Designing an antibody against ThiS

This site on the thiamine biosynthesis protein ThiS from Sterolibacterium poses a mixed chemical problem. Acidic and basic side chains lie beside small hydrophobic ones, so a binder must cover nonpolar surface without leaving charges buried and unpaired. All structures and binding effects here are inferred by computation, not observed.

Target sequence: MIEFILNGEIQRREAAVSVAALLEEMALAGKRLAVEMDGRIVPKSQHDRTLVDAGSQLEIVVAVGGG

Starting antibody Fv: VH: EVQLVQSGAEVKKPGESLKISCKGSGYSSSYLAIGWVRQMPGKGLEWMGIIRMGDSDTRYSPSFQGQVTISADKSISTAYLQWSSLKASDTAMYYCARYRVALRSFEFWGQGTLVTVSS VL: DIVMTQSPDSLAVSLGERATINCKSSQSLFDSDDEMNYLAWYQQKPGQPPKLLIYWAVMRYSGVPDRFSGSGSGTDFTLTISSLQAEDVAVYYCQQSYSDTYTFGQGTKVEIK

H: and L: mark the antibody's heavy and light chains, each numbered sequentially; unprefixed residues belong to the target. Every round modifies the baseline, the best design so far.

Round 1. Q: In CDR-H3, H:R100 forms a salt bridge with E59. Does H:R100→K impair binding? A: Yes, predicted binding is impaired. Lysine keeps the bridge, and L:D33 gains a hydrogen bond to the K44 backbone, so the contacts do not explain the loss. Arginine's broader charged group may suit E59 better.

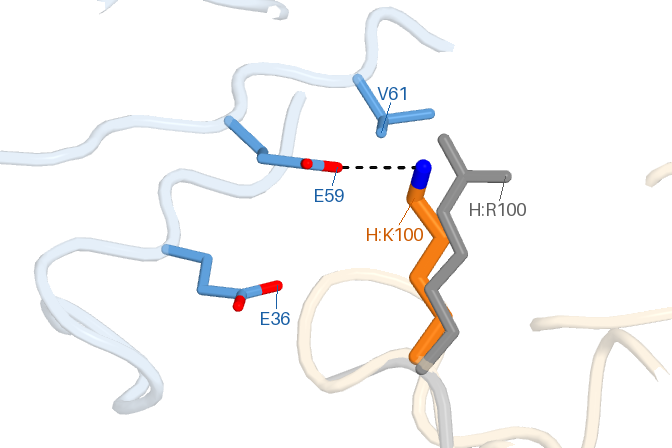
H:R100→K beside target E36, E59 and V61, with the old side chain gray, the new one orange and target residues blue. Throughout, dashed lines are the polar contacts of just the one model drawn; the discussion ignores those that don't recur across predictions.

Round 2. Q: H:D57 grazes R40, L:D33 in CDR-L1 hydrogen-bonds to the S45 backbone, and framework residue L:Y55 grazes V61. What's the binding outcome of H:D57→Y + L:D33→S + L:Y55→I? A: A large predicted reduction. No reliable pose emerges, and the loss cannot be traced to one replacement.

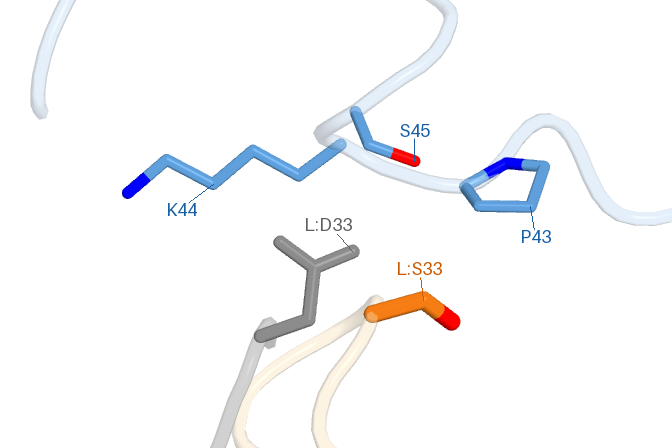
L:D33→S with target P43, K44 and S45.

Round 3. Q: L:M36 in CDR-L1 packs against R32 and L33. Does L:M36→F weaken binding? A: No, it is predicted to strengthen it, and this becomes the baseline. Phenylalanine keeps those contacts and reaches A63. Its broad, rigid ring probably covers this largely nonpolar patch better than flexible methionine does.

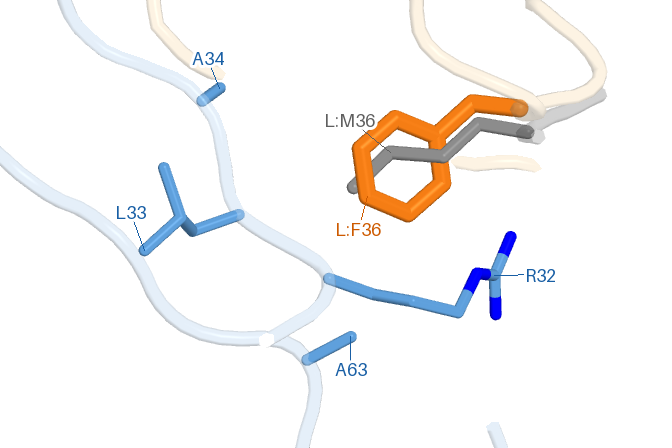
L:M36→F with target R32, L33, A34 and A63.

Round 4. Q: H:R52 in CDR-H2 sits near the like-charged R40, while L:D33 contacts K44 and hydrogen-bonds to S45. Does H:R52→Y + L:D33→E impair binding? A: No; predicted binding is left about the same, and the baseline stays. Tyrosine lies against R40, and glutamate holds S45 but not K44. H:R59 now approaches R40, perhaps trading one repulsion for another.

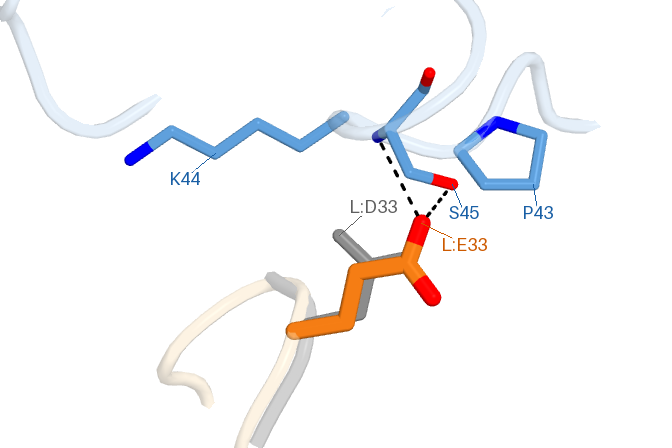
L:D33→E with target P43, K44 and S45.

Round 5. Q: H:Y31 in CDR-H1 covers D38, G39 and Q57; H:V101 in CDR-H3 nestles against E36, G39, R40 and I41; L:W56 in CDR-L2 rests on A34, V61 and A63. What's the binding outcome of H:Y31→N + H:V101→Q + L:W56→F? A: A steep predicted drop, with no dependable pose. Shrinking both aromatics while making the valine site polar probably removes too much packing.

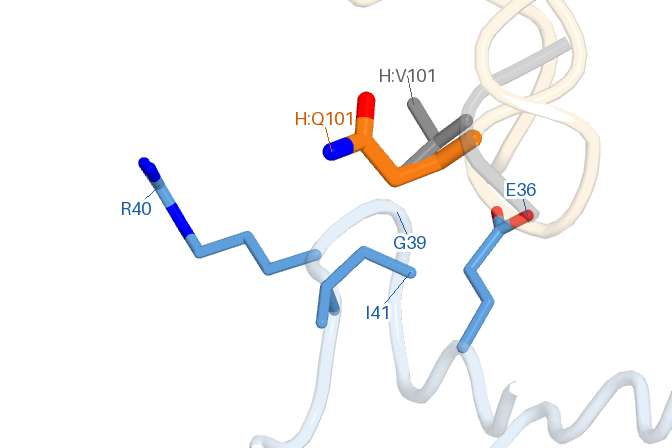
H:V101→Q with target E36, G39, R40 and I41.

Round 6. Q: L:F36 lies against R32, L33 and A63. Does L:F36→Q weaken binding? A: Yes, greatly, in the prediction. Glutamine hydrogen-bonds to the L33 backbone and L:W56 picks up L33, but the ring's packing is gone. Polar bonding seems a poor substitute for nonpolar cover here.

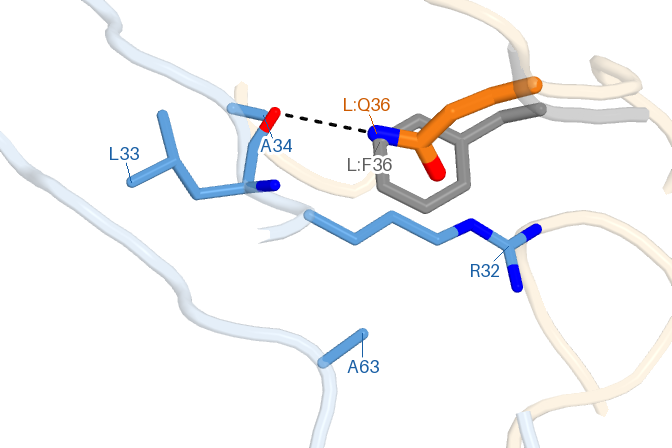
L:F36→Q with target R32, L33, A34 and A63.

Round 7. Q: H:D55 forms a salt bridge with R40, L:D34 hydrogen-bonds to the K44 backbone, and L:W56 covers A34, V61 and A63. Does H:D55→G + L:D34→E + L:W56→Q impair binding? A: Yes, predicted binding is severely impaired. The complex cannot be modelled with confidence. Losing the tryptophan's hydrophobic face or the acid beside R40 could be responsible.

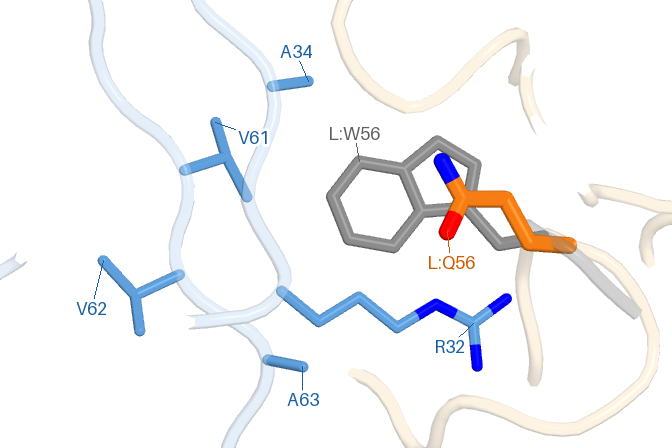
L:W56→Q with target R32, A34, V61, V62 and A63.

Round 8. Q: H:S28 has no steady contact, H:V101 meets E36, G39, R40 and I41, and L:D33 engages K44 and S45. What's the binding outcome of H:S28→D + H:V101→I + L:D33→Y? A: A large computed reduction. The new aspartate only brushes Q57, isoleucine misses R40, and tyrosine gives up S45, merely skimming K44. L:D34 also loses its K44 bond. Both regions appear disturbed, so the cause is uncertain.

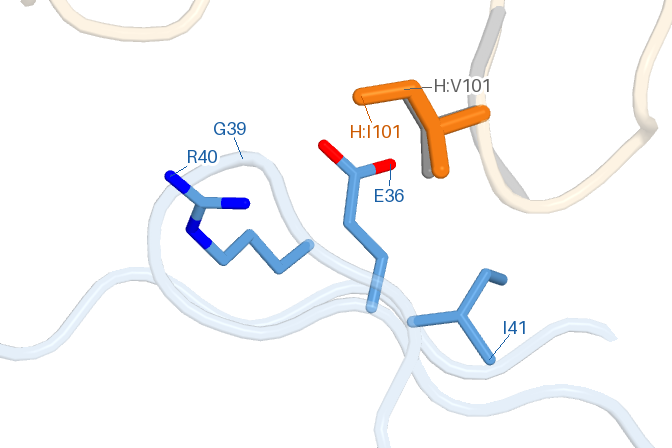
H:V101→I with target E36, G39, R40 and I41.

Round 9. Q: Beside H:V101 and its patch around G39, H:A102 touches E59 and hydrogen-bonds to E36 through its own backbone. Does H:V101→R + H:A102→H weaken binding? A: Yes, the prediction is far weaker, and no trustworthy pose remains. This closely packed stretch of CDR-H3 probably lacks room for bulky, polar side chains.

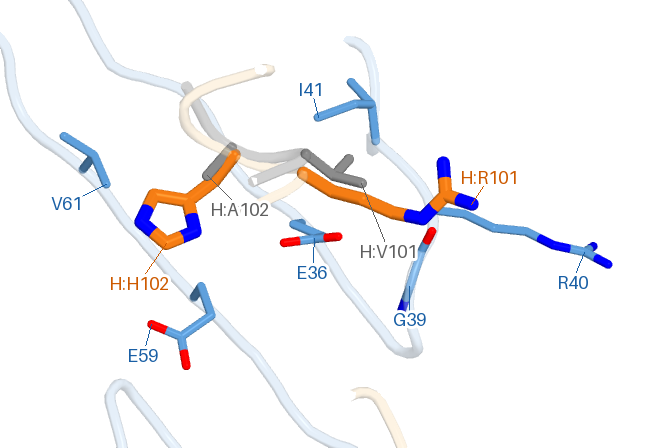
H:V101→R + H:A102→H with target E36, G39, R40, I41, E59 and V61.

Round 10. Q: H:V101 sits against E36, G39, R40 and I41. Does H:V101→K alone impair binding? A: Yes, modelled binding is heavily impaired. Lysine retains R40 and I41 but loses E36 and G39. Valine's compact shape likely fits where longer chains cannot, and a positive charge near R40 may add to the cost.

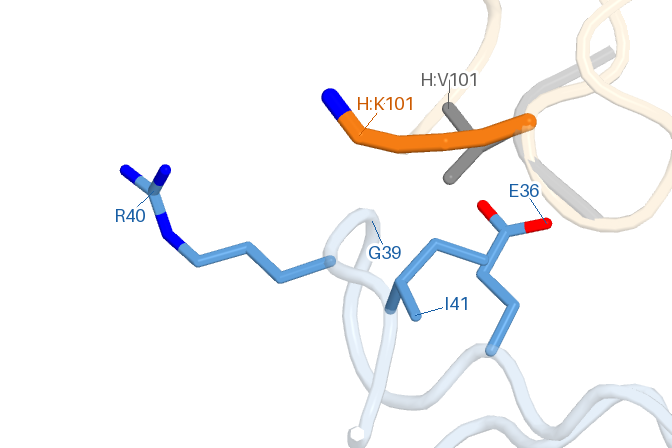
H:V101→K with target E36, G39, R40 and I41.

Round 11. Q: H:A102 touches E59 and makes a backbone hydrogen bond to E36. What's the binding outcome of H:A102→M? A: A sharp predicted decline, leaving no credible pose. Methionine is nonpolar like alanine, so size is the likely problem: extra bulk may push the loop's backbone away from E36.

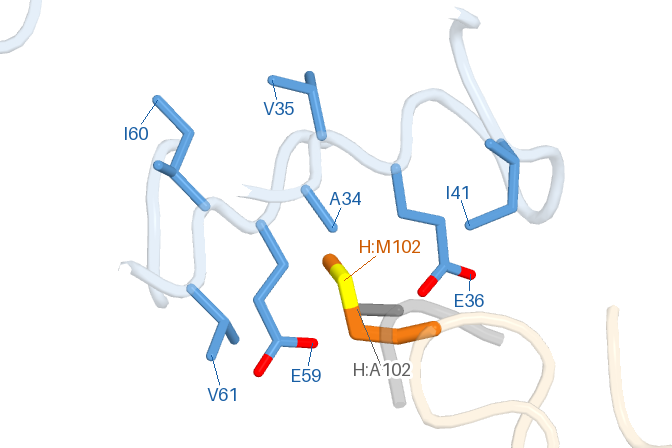
H:A102→M with target A34, V35, E36, I41, E59, I60 and V61.

Round 12. Q: H:R52 lies near the positive R40, and L:M59 in CDR-L2 packs against A63 and V64. Does H:R52→K + L:M59→Q weaken binding? A: No, the pair is predicted to strengthen it, and both enter the baseline. Lysine only brushes G39, while glutamine keeps A63 and hydrogen-bonds to the V64 backbone. Eased repulsion, the new bond or both may account for the gain.

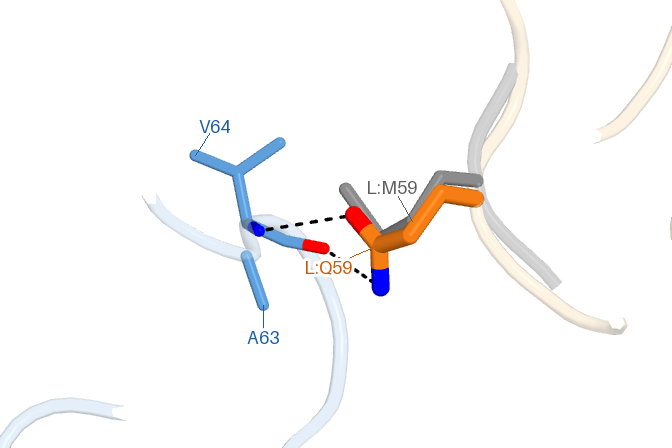
L:M59→Q with target A63 and V64.

Round 13. Q: H:R100 pairs with E59, and L:D34 bonds to the K44 backbone. Does H:R100→H + L:D34→E impair binding? A: Yes, computed binding is impaired. Histidine contacts and hydrogen-bonds to E59 without a salt bridge. Glutamate keeps the K44 bond and adds P43, and L:E35 pairs with K44, but L:D33 loses its K44 bond and L:F36 loses A63. Giving up arginine is a plausible cause, as in round 1.

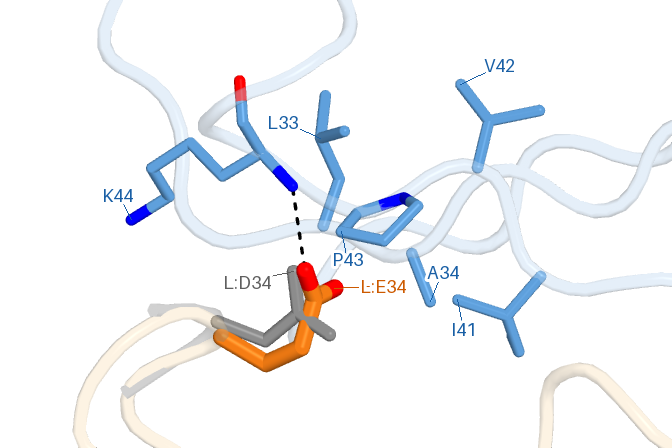
L:D34→E with target L33, A34, I41, V42, P43 and K44.

Round 14. Q: H:G54 in CDR-H2 has no steady contact, while L:D33 hydrogen-bonds to K44 and S45. What's the binding outcome of H:G54→D + L:D33→E? A: A predicted reduction. H:D54 forms a salt bridge with R40, but H:K52 also nears that arginine. L:E33 keeps S45, yet both it and L:D34 lose the K44 backbone. These costs may outweigh the new bridge.

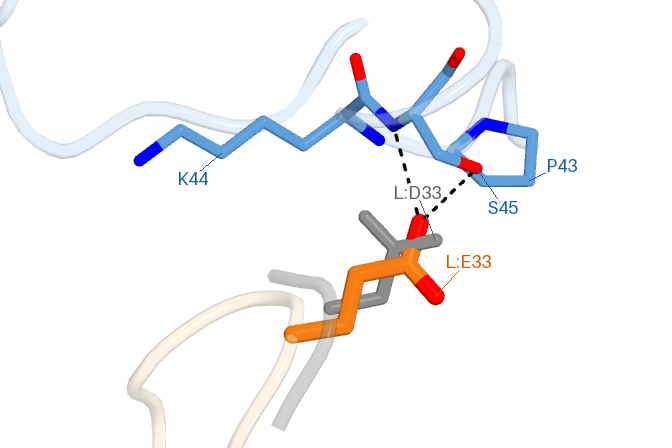
L:D33→E with target P43, K44 and S45.

Round 15. Q: H:Y31 covers D38, G39 and Q57, and L:Y55 skims V61. Does H:Y31→W + L:Y55→R weaken binding? A: Yes, by a wide predicted margin. Both newcomers keep the same partners. Packing against E36 passes from H:V101 to H:A102, and L:Q59 now packs against V64. Such small shifts do not explain the drop, though a charge beside nonpolar V61 could be costly.

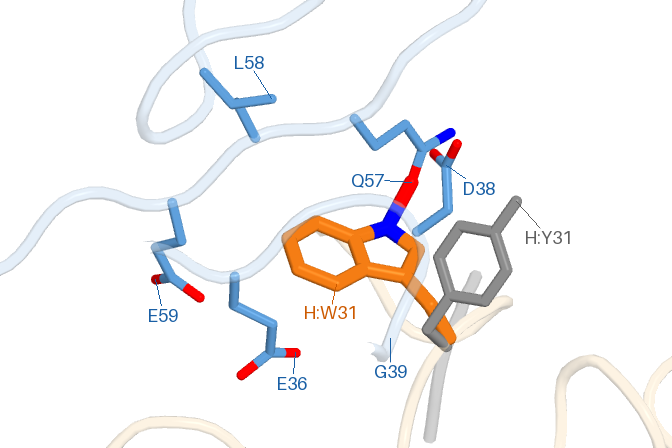
H:Y31→W with target E36, D38, G39, Q57, L58 and E59.

Round 16. Q: H:G54 has no steady partner, H:R104 in CDR-H3 grazes I41, and L:D34 bonds to the K44 backbone. Does H:G54→D + H:R104→K + L:D34→E impair binding? A: No, it improves predicted binding, and all three join the baseline. Neither new heavy-chain residue makes steady contact. L:E34 keeps the K44 bond and adds P43, while L:E35 forms a salt bridge with K44. Meanwhile H:K52 nears R40, L:D33 loses its K44 bond and L:F36 loses A63. Better charge pairing may help, but the same light-chain shifts accompanied a loss in round 13, so credit stays with the combination.

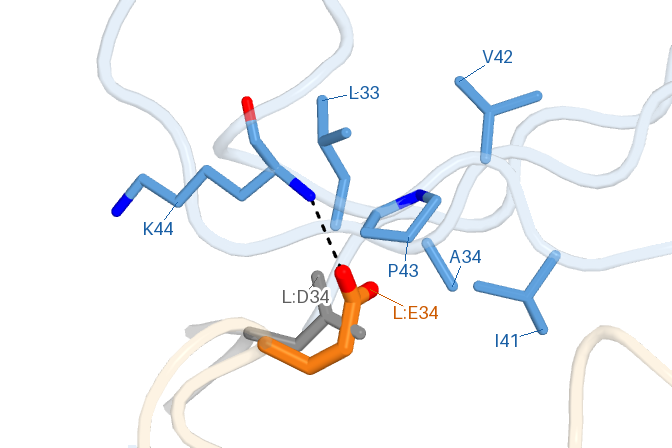
L:D34→E with target L33, A34, I41, V42, P43 and K44.

Round 17. Q: H:S30 in CDR-H1 makes a backbone hydrogen bond to Q57, and L:F36 rests on R32 and L33. What's the binding outcome of H:S30→K + L:F36→L? A: A modelled reduction. Both new residues only graze those partners, and L:D33 no longer packs against S45. The lost bond, leucine's smaller surface or both may be responsible.

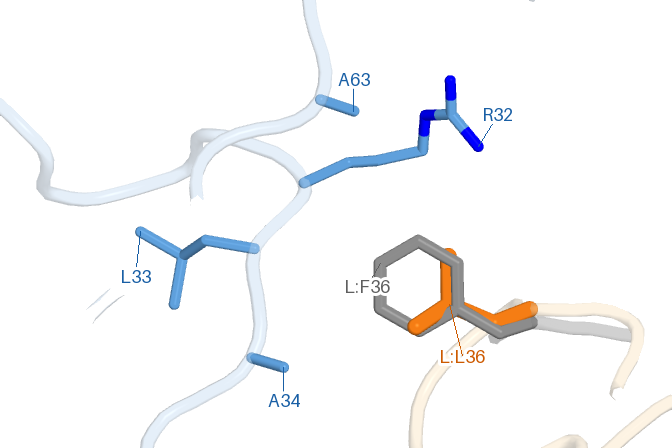
L:F36→L with target R32, L33, A34 and A63.

Round 18. Q: H:R100 pairs with E59, while L:D33 touches S45 and hydrogen-bonds to its backbone and side chain. Does H:R100→K + L:D33→Y weaken binding? A: Yes, it is predicted to. Lysine keeps the bridge and packs against E59; tyrosine still engages S45 but loses the backbone bond. H:D54 pairs with R40 and L:Y55 settles on V61, apparently without compensating. The result agrees with round 1, though tyrosine may contribute.

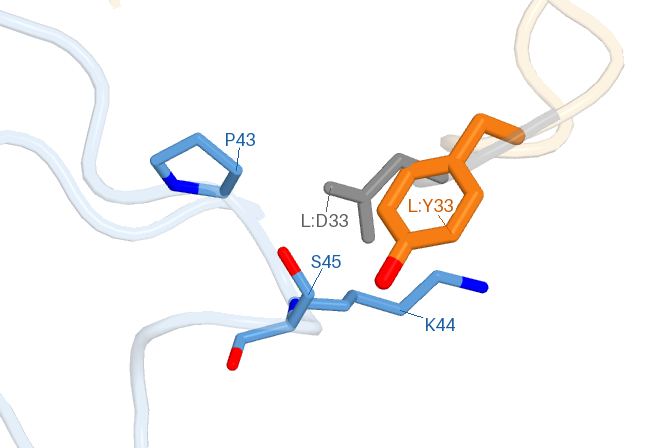
L:D33→Y with target P43, K44 and S45.

The best design comes from round 16 and carries H:R52→K + H:G54→D + H:R104→K + L:D34→E + L:M36→F + L:M59→Q. Its interface is confidently modelled, and its predicted binding is far better than the starting antibody's.

Final sequence: VH: EVQLVQSGAEVKKPGESLKISCKGSGYSSSYLAIGWVRQMPGKGLEWMGIIKMDDSDTRYSPSFQGQVTISADKSISTAYLQWSSLKASDTAMYYCARYRVALKSFEFWGQGTLVTVSS VL: DIVMTQSPDSLAVSLGERATINCKSSQSLFDSDEEFNYLAWYQQKPGQPPKLLIYWAVQRYSGVPDRFSGSGSGTDFTLTISSLQAEDVAVYYCQQSYSDTYTFGQGTKVEIK

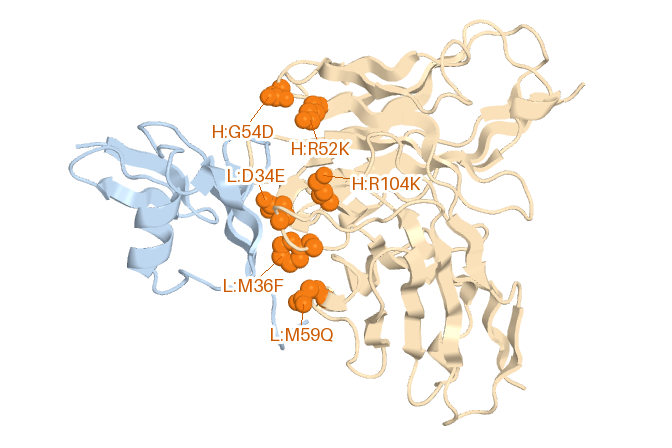
The final complex, with the target pale blue, the binder pale orange and side chains that differ from the start as orange spheres.

What does this target want? The predictions most clearly favor compact valine at H:101 against E36 and G39 through I41, small alanine at H:102 beside E36, arginine at H:100 opposite E59, and phenylalanine at L:36 over R32 and L33. Each is supported by a single replacement.

On evidence from combinations only, they favor an acidic L:D33, L:E34 and L:E35 stretch along P43 to S45, glutamine at L:59 for the V64 backbone, and keeping H:Y31 over D38, G39 and Q57 and L:W56 over A34, V61 and A63. H:L103, never varied, also covers V61.

The predictions discourage bulk at H:101 or H:102, positive charge at H:101, and trading the L:36 ring for a polar side chain. An added hydrogen bond or salt bridge is no assurance of better predicted binding when the surrounding fit suffers.